Editing a minibinder against a Synechococcales thioesterase domain

The target is a thioesterase domain-containing protein from Synechococcales, and the sequence used here may be just one domain of it. Its binding site combines the edge of a beta sheet with a neighboring helix and loops.

Target sequence: MQDKLTDSVTPQPWRLCKRVLPQHTDHAGVMWHGAYVAWLEEARVEALAAAGLSYSAMATMGVEMPVVAMNLEYRRSIRHGDQIVLESHCGSQSGVRWPWRSCFLLDGLVMAEARVELVILGRGRLLRQPPEAVRPALSALQGGPSNTLE

The starting design is a 78-residue minibinder: RLETRKKFFKEFLKYLKKKDKKLYKEFKKNMKIYFSGDKDGKTISLDFEFSEKSAKYYKEFLKFLKEFMKSKRKKRNQ

In silico complex, binder last:
Amino acid sequence: MQDKLTDSVTPQPWRLCKRVLPQHTDHAGVMWHGAYVAWLEEARVEALAAAGLSYSAMATMGVEMPVVAMNLEYRRSIRHGDQIVLESHCGSQSGVRWPWRSCFLLDGLVMAEARVELVILGRGRLLRQPPEAVRPALSALQGGPSNTLE
Amino acid sequence: RLETRKKFFKEFLKYLKKKDKKLYKEFKKNMKIYFSGDKDGKTISLDFEFSEKSAKYYKEFLKFLKEFMKSKRKKRNQ
Repeated sequence: MQDKLTDSVTPQPWRLCKRVLPQHTDHAGVMWHGAYVAWLEEARVEALAAAGLSYSAMATMGVEMPVVAMNLEYRRSIRHGDQIVLESHCGSQSGVRWPWRSCFLLDGLVMAEARVELVILGRGRLLRQPPEAVRPALSALQGGPSNTLE
Repeated sequence: RLETRKKFFKEFLKYLKKKDKKLYKEFKKNMKIYFSGDKDGKTISLDFEFSEKSAKYYKEFLKFLKEFMKSKRKKRNQ
């Protein structure tokens, strides 16, 4: 009964607002694949911090949340100067994997979508369950932001 | 578009091999990258995954990817 992400009560997405700069683009001004990956990681870092657990605090505990799978669907090119809202949700754990779903929006239009699968490492070892110390933050991450988005 | 993304990852792997041959070998062994596109004529998809046993290398992958992107900008100024 863990599969509540798609129920009628939908949490608000975690939002990351970014402007596309030349460093994010190729010579034609089109956003590089690497920039998408970097922004997805930034979105997770910021959401976790807002949920009460900075990546630095996790690192001090020996806890990491690396990506083990990623799918990116590029519907429309993102270009230099675009103001993007990257909206993300953390889903229910499936096995050892934690899903992270994201949309890259330009003025509400979906430019790209991402599906990310994360695992949790404790001191370099794959964990079947998150350590107790990080569980409240993971629960808050799944619930979405309450009043603050940053 | 599909060819550009394939070229990007091919170039990245060559960059990684030059910078850290040991890590490159781990990535080749443990990372699978798939490109597909135009299934419905609207999208291009990129899939990649590490094995769960090698997930610890993702942080280094991301570090080198960021460095690679910076190195391409420096070549642009030649």

The binder's second strand pairs with the target through backbone hydrogen bonds to target V68, M70, L72 and Y74, while its third helix lies across target W32, G34, V37, E41 and P66. Each variant is made from, and compared with, the best design so far, called the baseline. All structures and binding changes here are computed predictions, and none has been measured.

The Y58I substitution is predicted to reduce affinity sharply. The tyrosine, in the third helix, rests against target P66 and V67, and with isoleucine there the binder has no reliable placement. A shorter, branched side chain probably cannot cover the surface that the ring does.

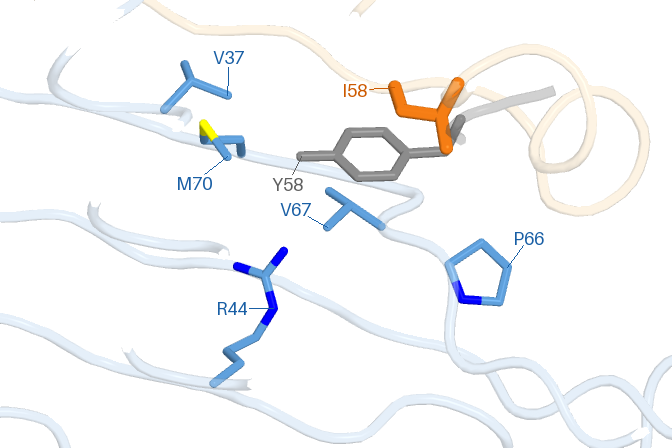
Y58I, with the old side chain in gray, the new one in orange, and target V37, R44, P66, V67 and M70 in blue. The close-ups each come from a single predicted structure, whose polar contacts are dashed; the text follows the consensus of the predictions, so the two can differ.

E49L with L65F, compared with the baseline, is predicted to reduce affinity. Binder E49, on the pairing strand, only grazes target V68 and A69, while binder L65, in the third helix, sits against target G34 and V37. The variant's pose is uncertain. Phenylalanine may crowd the target helix, but either edit could be responsible.

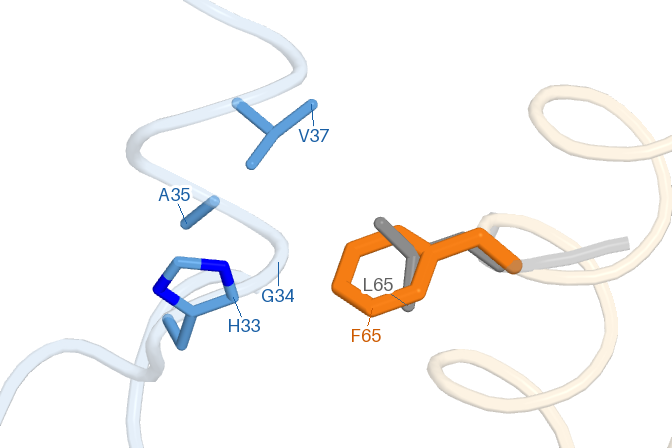
L65F laid onto the baseline pose, near target H33, G34, A35 and V37.

Predicted binding by the variant with L46Y and A55Y trails that of the baseline. The strand leucine touches target H33, and the loop alanine touches target P66. No dependable pose emerges with the two tyrosines, which suggests that at least one site lacks room for a large ring.

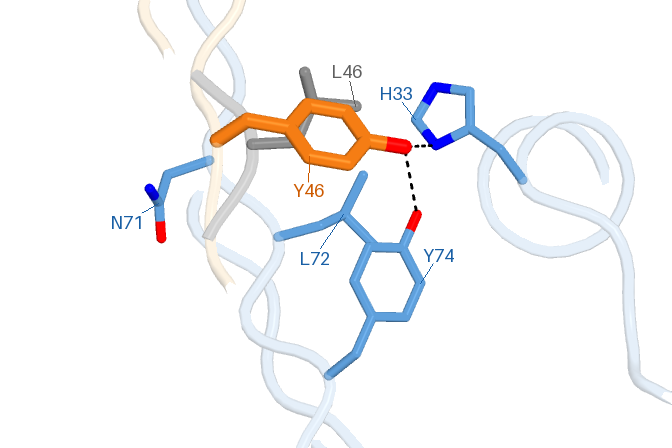
L46Y beside target H33, N71, L72 and Y74.

Next to the baseline, the variant with K56L and L65I is expected to bind about equally well. The loop lysine only brushes target L121, and its replacement finds no lasting contact. Binder I65 covers target G34 and V37 as leucine did, so a similarly sized aliphatic side chain seems to serve. The starting design remains the baseline.

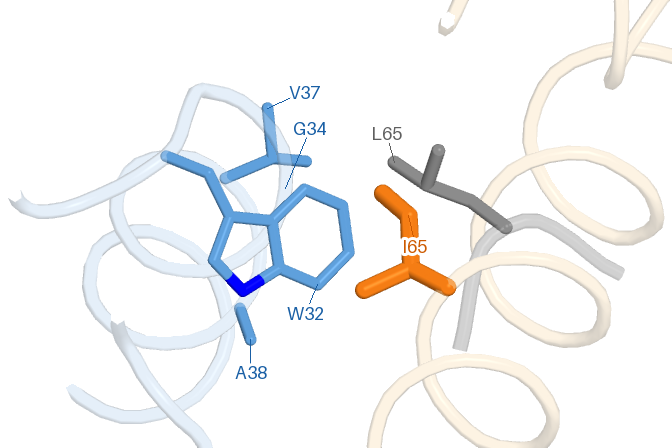
L65I with target W32, G34, V37 and A38.

In the K66I variant, the binder's modelled hold on the target is much stronger. The lysine, in the third helix, lay against target A38 and formed a salt bridge with target E41. Isoleucine instead meets target G34, and the pose shifts. Binder F35 and T43 reach target H33, and binder T43 also meets target Y74, while binder R5 and F8 in the first helix lose their packing. Glycine leaves the target's helix backbone exposed, and a compact nonpolar side chain may settle there better than a long charged one. K66I is carried forward.

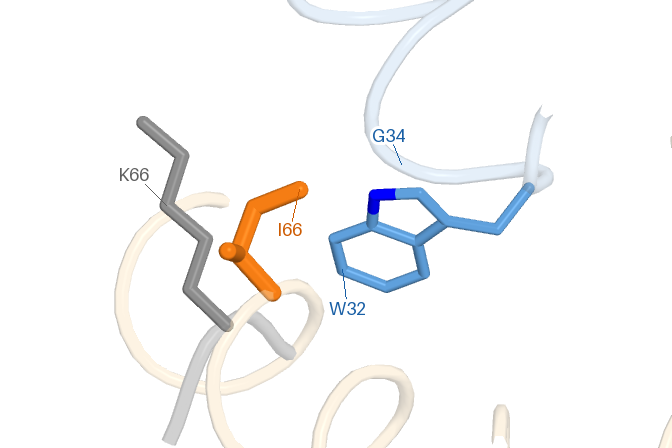
K66I near target W32 and G34, with the old binder laid onto the new pose.

With F50A, predicted affinity falls steeply. This strand position keeps its backbone hydrogen bond to target V68 but stops packing against that valine, and binder E49 loses a salt bridge to target R97. Strand pairing alone apparently cannot replace the ring's nonpolar contact.

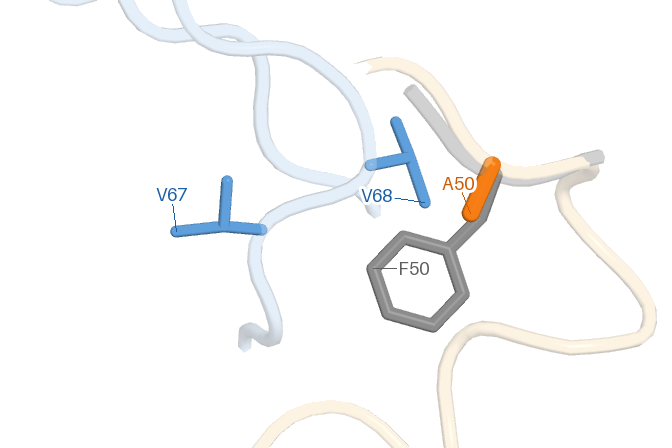
F50A beside target V67 and V68.

The D47T and M69L substitutions together enhance predicted affinity. On the strand, threonine keeps the aspartate's hydrogen bond to target N71, though not its packing. In the helix, methionine touched target W32 and H33, whereas leucine touches only the histidine, and binder I66 picks up the tryptophan. Threonine suits strands and leucine is less flexible than methionine, so either might help, but their effects cannot be separated. Both join K66I in the baseline.

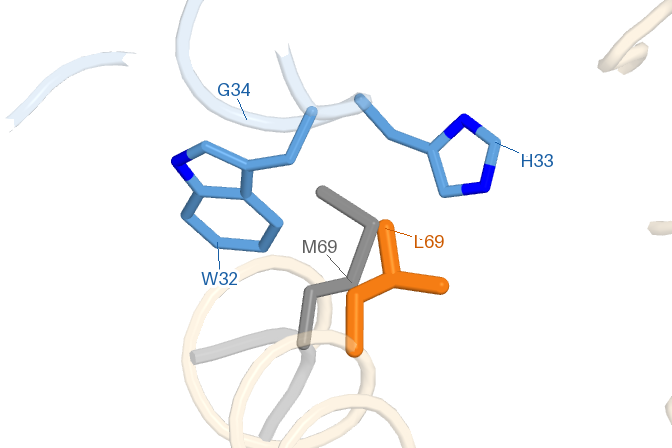
M69L with target W32, H33 and G34.

K42E, compared with this new baseline, is predicted to reduce affinity greatly. Both the old and new loop side chains only skim target Y74 and R75, so local contacts do not explain the loss. The pose does shift, bringing the first helix back against the target and parting binder I66 from target W32. The charge reversal may act through the placement of the whole binder.

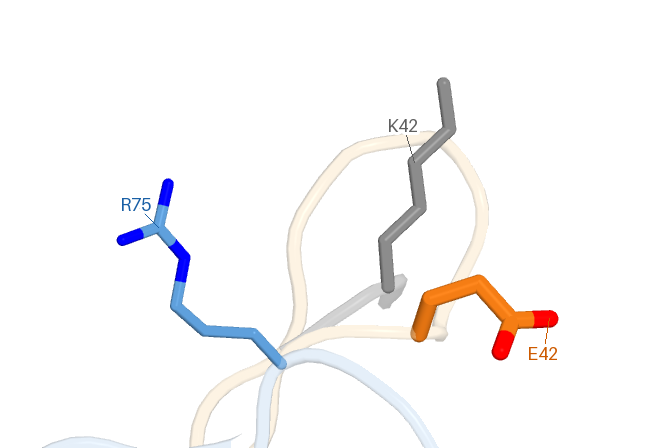
K42E near target R75.

Computed binding by the S45G variant resembles that of the baseline. Serine on the pairing strand makes only glancing contact with target N71 through Y74, and glycine does much the same, so the side chain seems to add little. Binder I66 and L69 lose contact with target W32 and H33 at no evident cost. The edit is not kept.

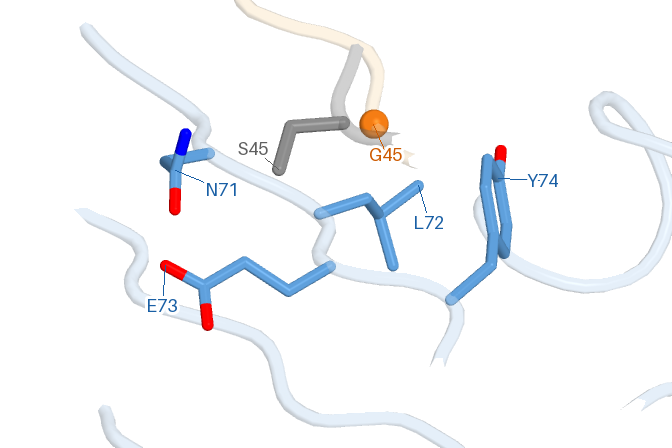
S45G opposite target N71, L72, E73 and Y74.

Next to the baseline, the F48L variant is predicted to bind far worse. Phenylalanine, in the middle of the pairing strand, spans target V67 and M70. Leucine retains the packing and backbone hydrogen bond with target M70 but misses the valine, and binder E49 loses target A69 and R97. The broad ring probably fills a space that leucine leaves partly empty.

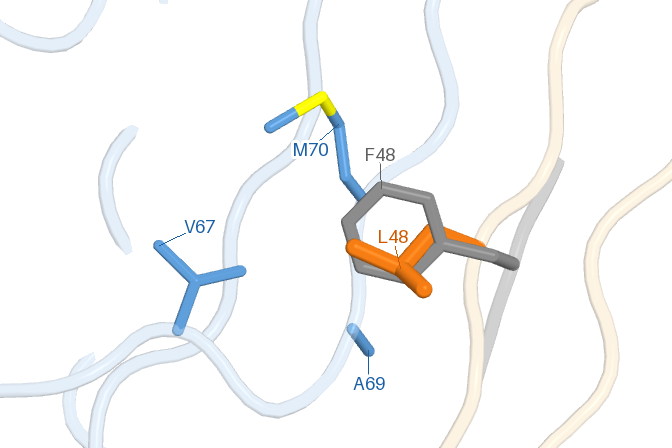
F48L with target V67, A69 and M70.

In the variant combining F48L and E49K, the binder's predicted hold is much weaker. Leucine again falls short of target V67, and lysine gives up the glutamate's packing on target A69 and salt bridge to target R97. Since F48L alone causes a large loss, the charge reversal is not needed to explain this one.

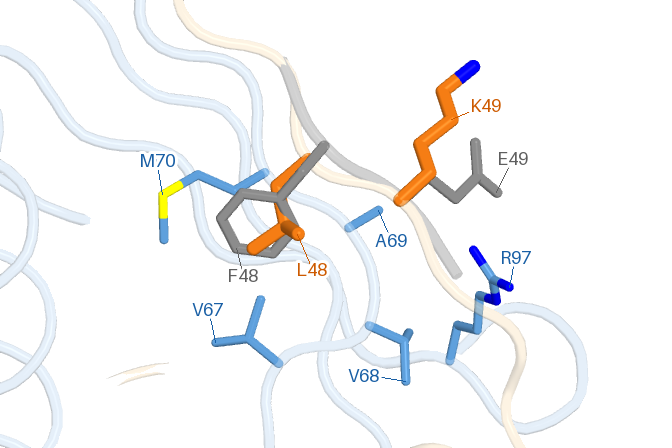
F48L and E49K with target V67, V68, A69, M70 and R97.

With T43I and F48L, computed affinity drops a long way. In the loop before the pairing strand, isoleucine trades threonine's contact with target E73 for target H33 and Y74. Binder L48 still lacks target V67, and the new ring contacts apparently do not make up for it.

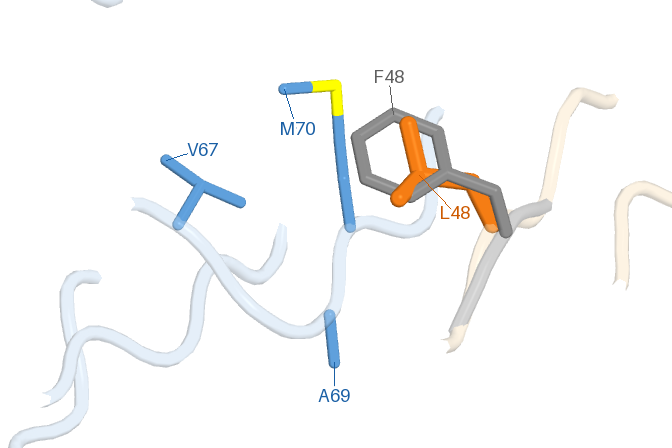
F48L beside target V67, A69 and M70.

The F50A substitution, now made with D47T and M69L present, again greatly reduces predicted affinity. The backbone hydrogen bond to target V68 survives while the side-chain packing disappears. Binder F48 now touches that valine, but seems unable to stand in for the missing ring.

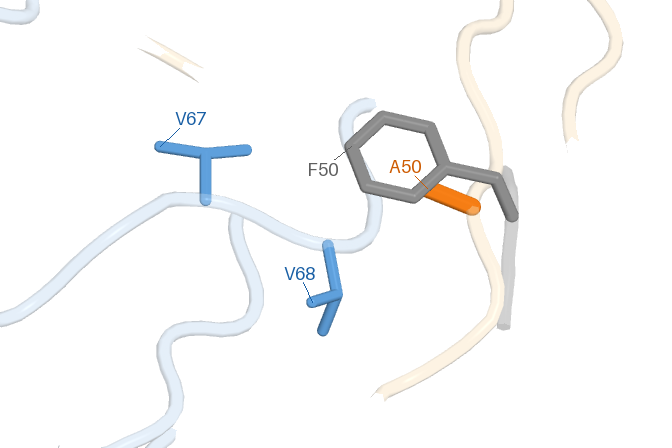
F50A with target V67 and V68.

S45G with E49K, compared with the baseline, is predicted to roughly preserve affinity. Binder position 45 stays marginal, and the new lysine still lies against target A69 without a salt bridge to target R97. That bridge therefore looks dispensable, which points to lost packing as the likelier problem in F48L and F50A. The baseline is unchanged.

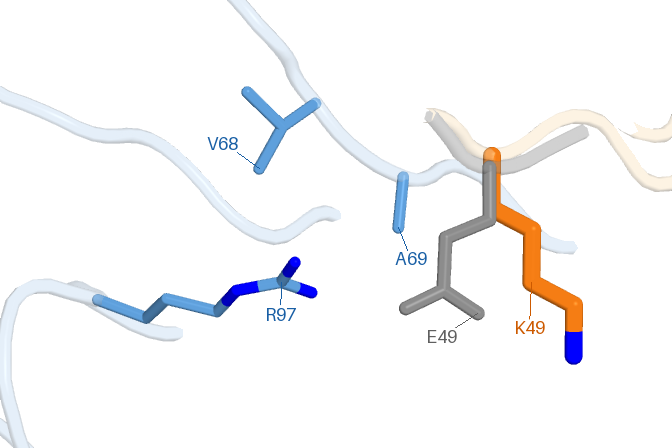
E49K near target V68, A69 and R97.

Modelled binding by the variant with T43I and L46M falls behind that of the baseline. Binder position 43 again moves from target E73 to target H33 and Y74. Methionine keeps leucine's backbone hydrogen bond to target L72 and also reaches target Y74, while the bridge from binder E49 to target R97 is lost. These contacts do not clearly explain the decline, and added packing need not mean a better fit.

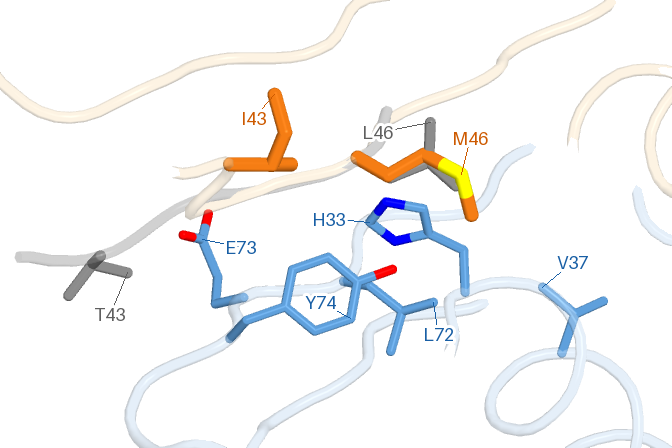
L46M and T43I with target H33, V37, L72, E73 and Y74.

Next to the baseline, the I44T variant is expected to bind about as well. Threonine loses isoleucine's packing against target Y74 but keeps the backbone hydrogen bond to it. At this end of the strand, pairing seems to matter more than a nonpolar side chain. The baseline keeps its isoleucine.

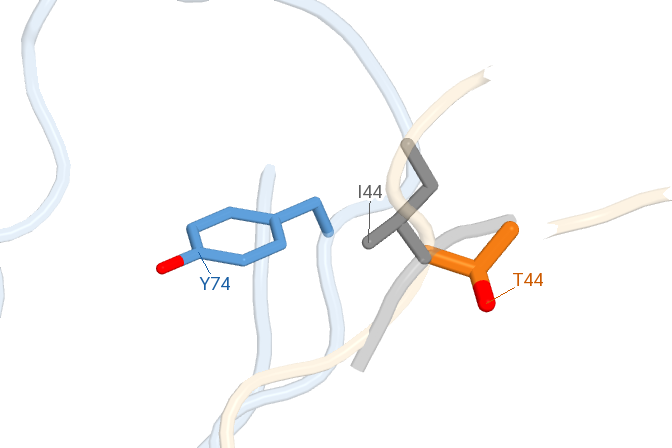
I44T beside target Y74.

In the K59L variant, the binder's computed hold is far weaker. In the baseline, this third-helix lysine forms a salt bridge with target E41, the partner of binder K66 in the starting design. With leucine, no convincing pose is found. A likely reason is that a nonpolar side chain leaves the glutamate without a countercharge.

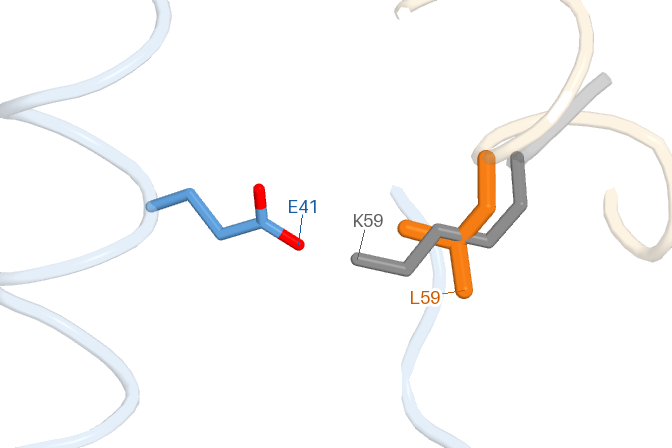
K59L near target E41.

With I44L and F48L, predicted affinity falls sharply. Binder L44 preserves both the packing and the backbone hydrogen bond with target Y74, while binder L48 once more misses target V67. The result matches F48L alone, making that edit the probable cause.

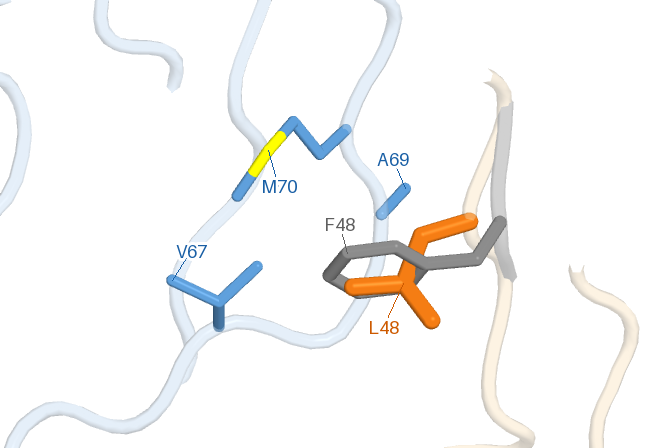
F48L near target V67, A69 and M70.

The F50E and N77D substitutions are predicted to reduce affinity severely. Glutamate keeps the packing and backbone hydrogen bond with target V68, but puts a charge on a nonpolar surface. Near the end of the third helix, aspartate loses asparagine's hydrogen bond to target H27. Binder Y58 also leaves target P66. The F50A results make loss of the ring a plausible cause, although N77D may contribute.

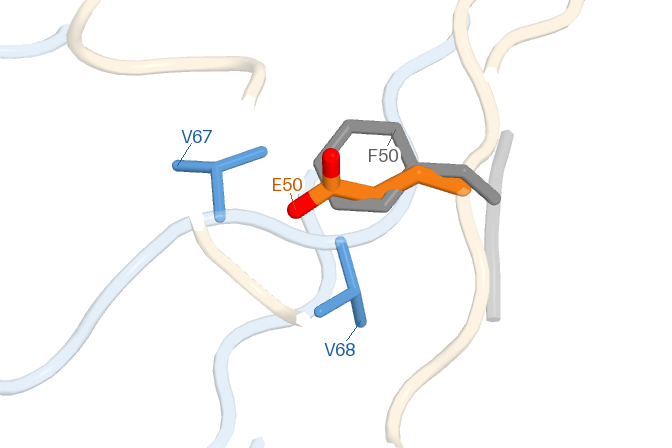
F50E beside target V67 and V68.

The best design overall carries D47T, K66I and M69L. Its interface is modelled with confidence, and it is predicted to bind far better than the starting design.

Final sequence: RLETRKKFFKEFLKYLKKKDKKLYKEFKKNMKIYFSGDKDGKTISLTFEFSEKSAKYYKEFLKFLIEFLKSKRKKRNQ

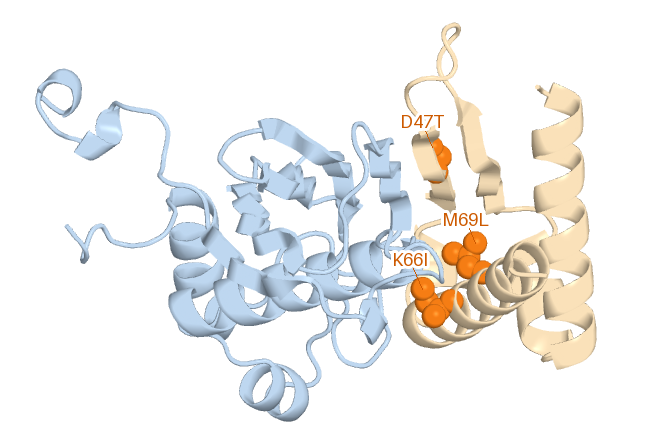
The final complex, with the target in pale blue, the binder in pale orange, and the side chains changed by D47T, K66I and M69L as orange spheres.

For this target, the predictions favor a binder strand paired along target V68 to Y74, with aromatic side chains covering the nonpolar patch of target P66, V67, V68 and M70. Binder F48, F50 and Y58 supply those rings, and each smaller replacement tried brings a large predicted loss. Along the third helix, they favor a positive charge at binder position 59 facing target E41, and isoleucine over lysine at binder position 66 near target W32 and G34. Binder T47, hydrogen bonded to target N71, and binder L69, against target H33, are favored as a pair.

Binder positions 44, 45, 49, 56 and 65 tolerate some change, and the salt bridge from binder E49 appears optional. The predictions argue against glutamate at binder position 42, despite how little it touches. With less certainty, because these edits came in pairs, they also discourage larger rings at binder positions 46, 55 and 65, the combination of T43I and L46M, and acidic side chains at binder positions 50 and 77.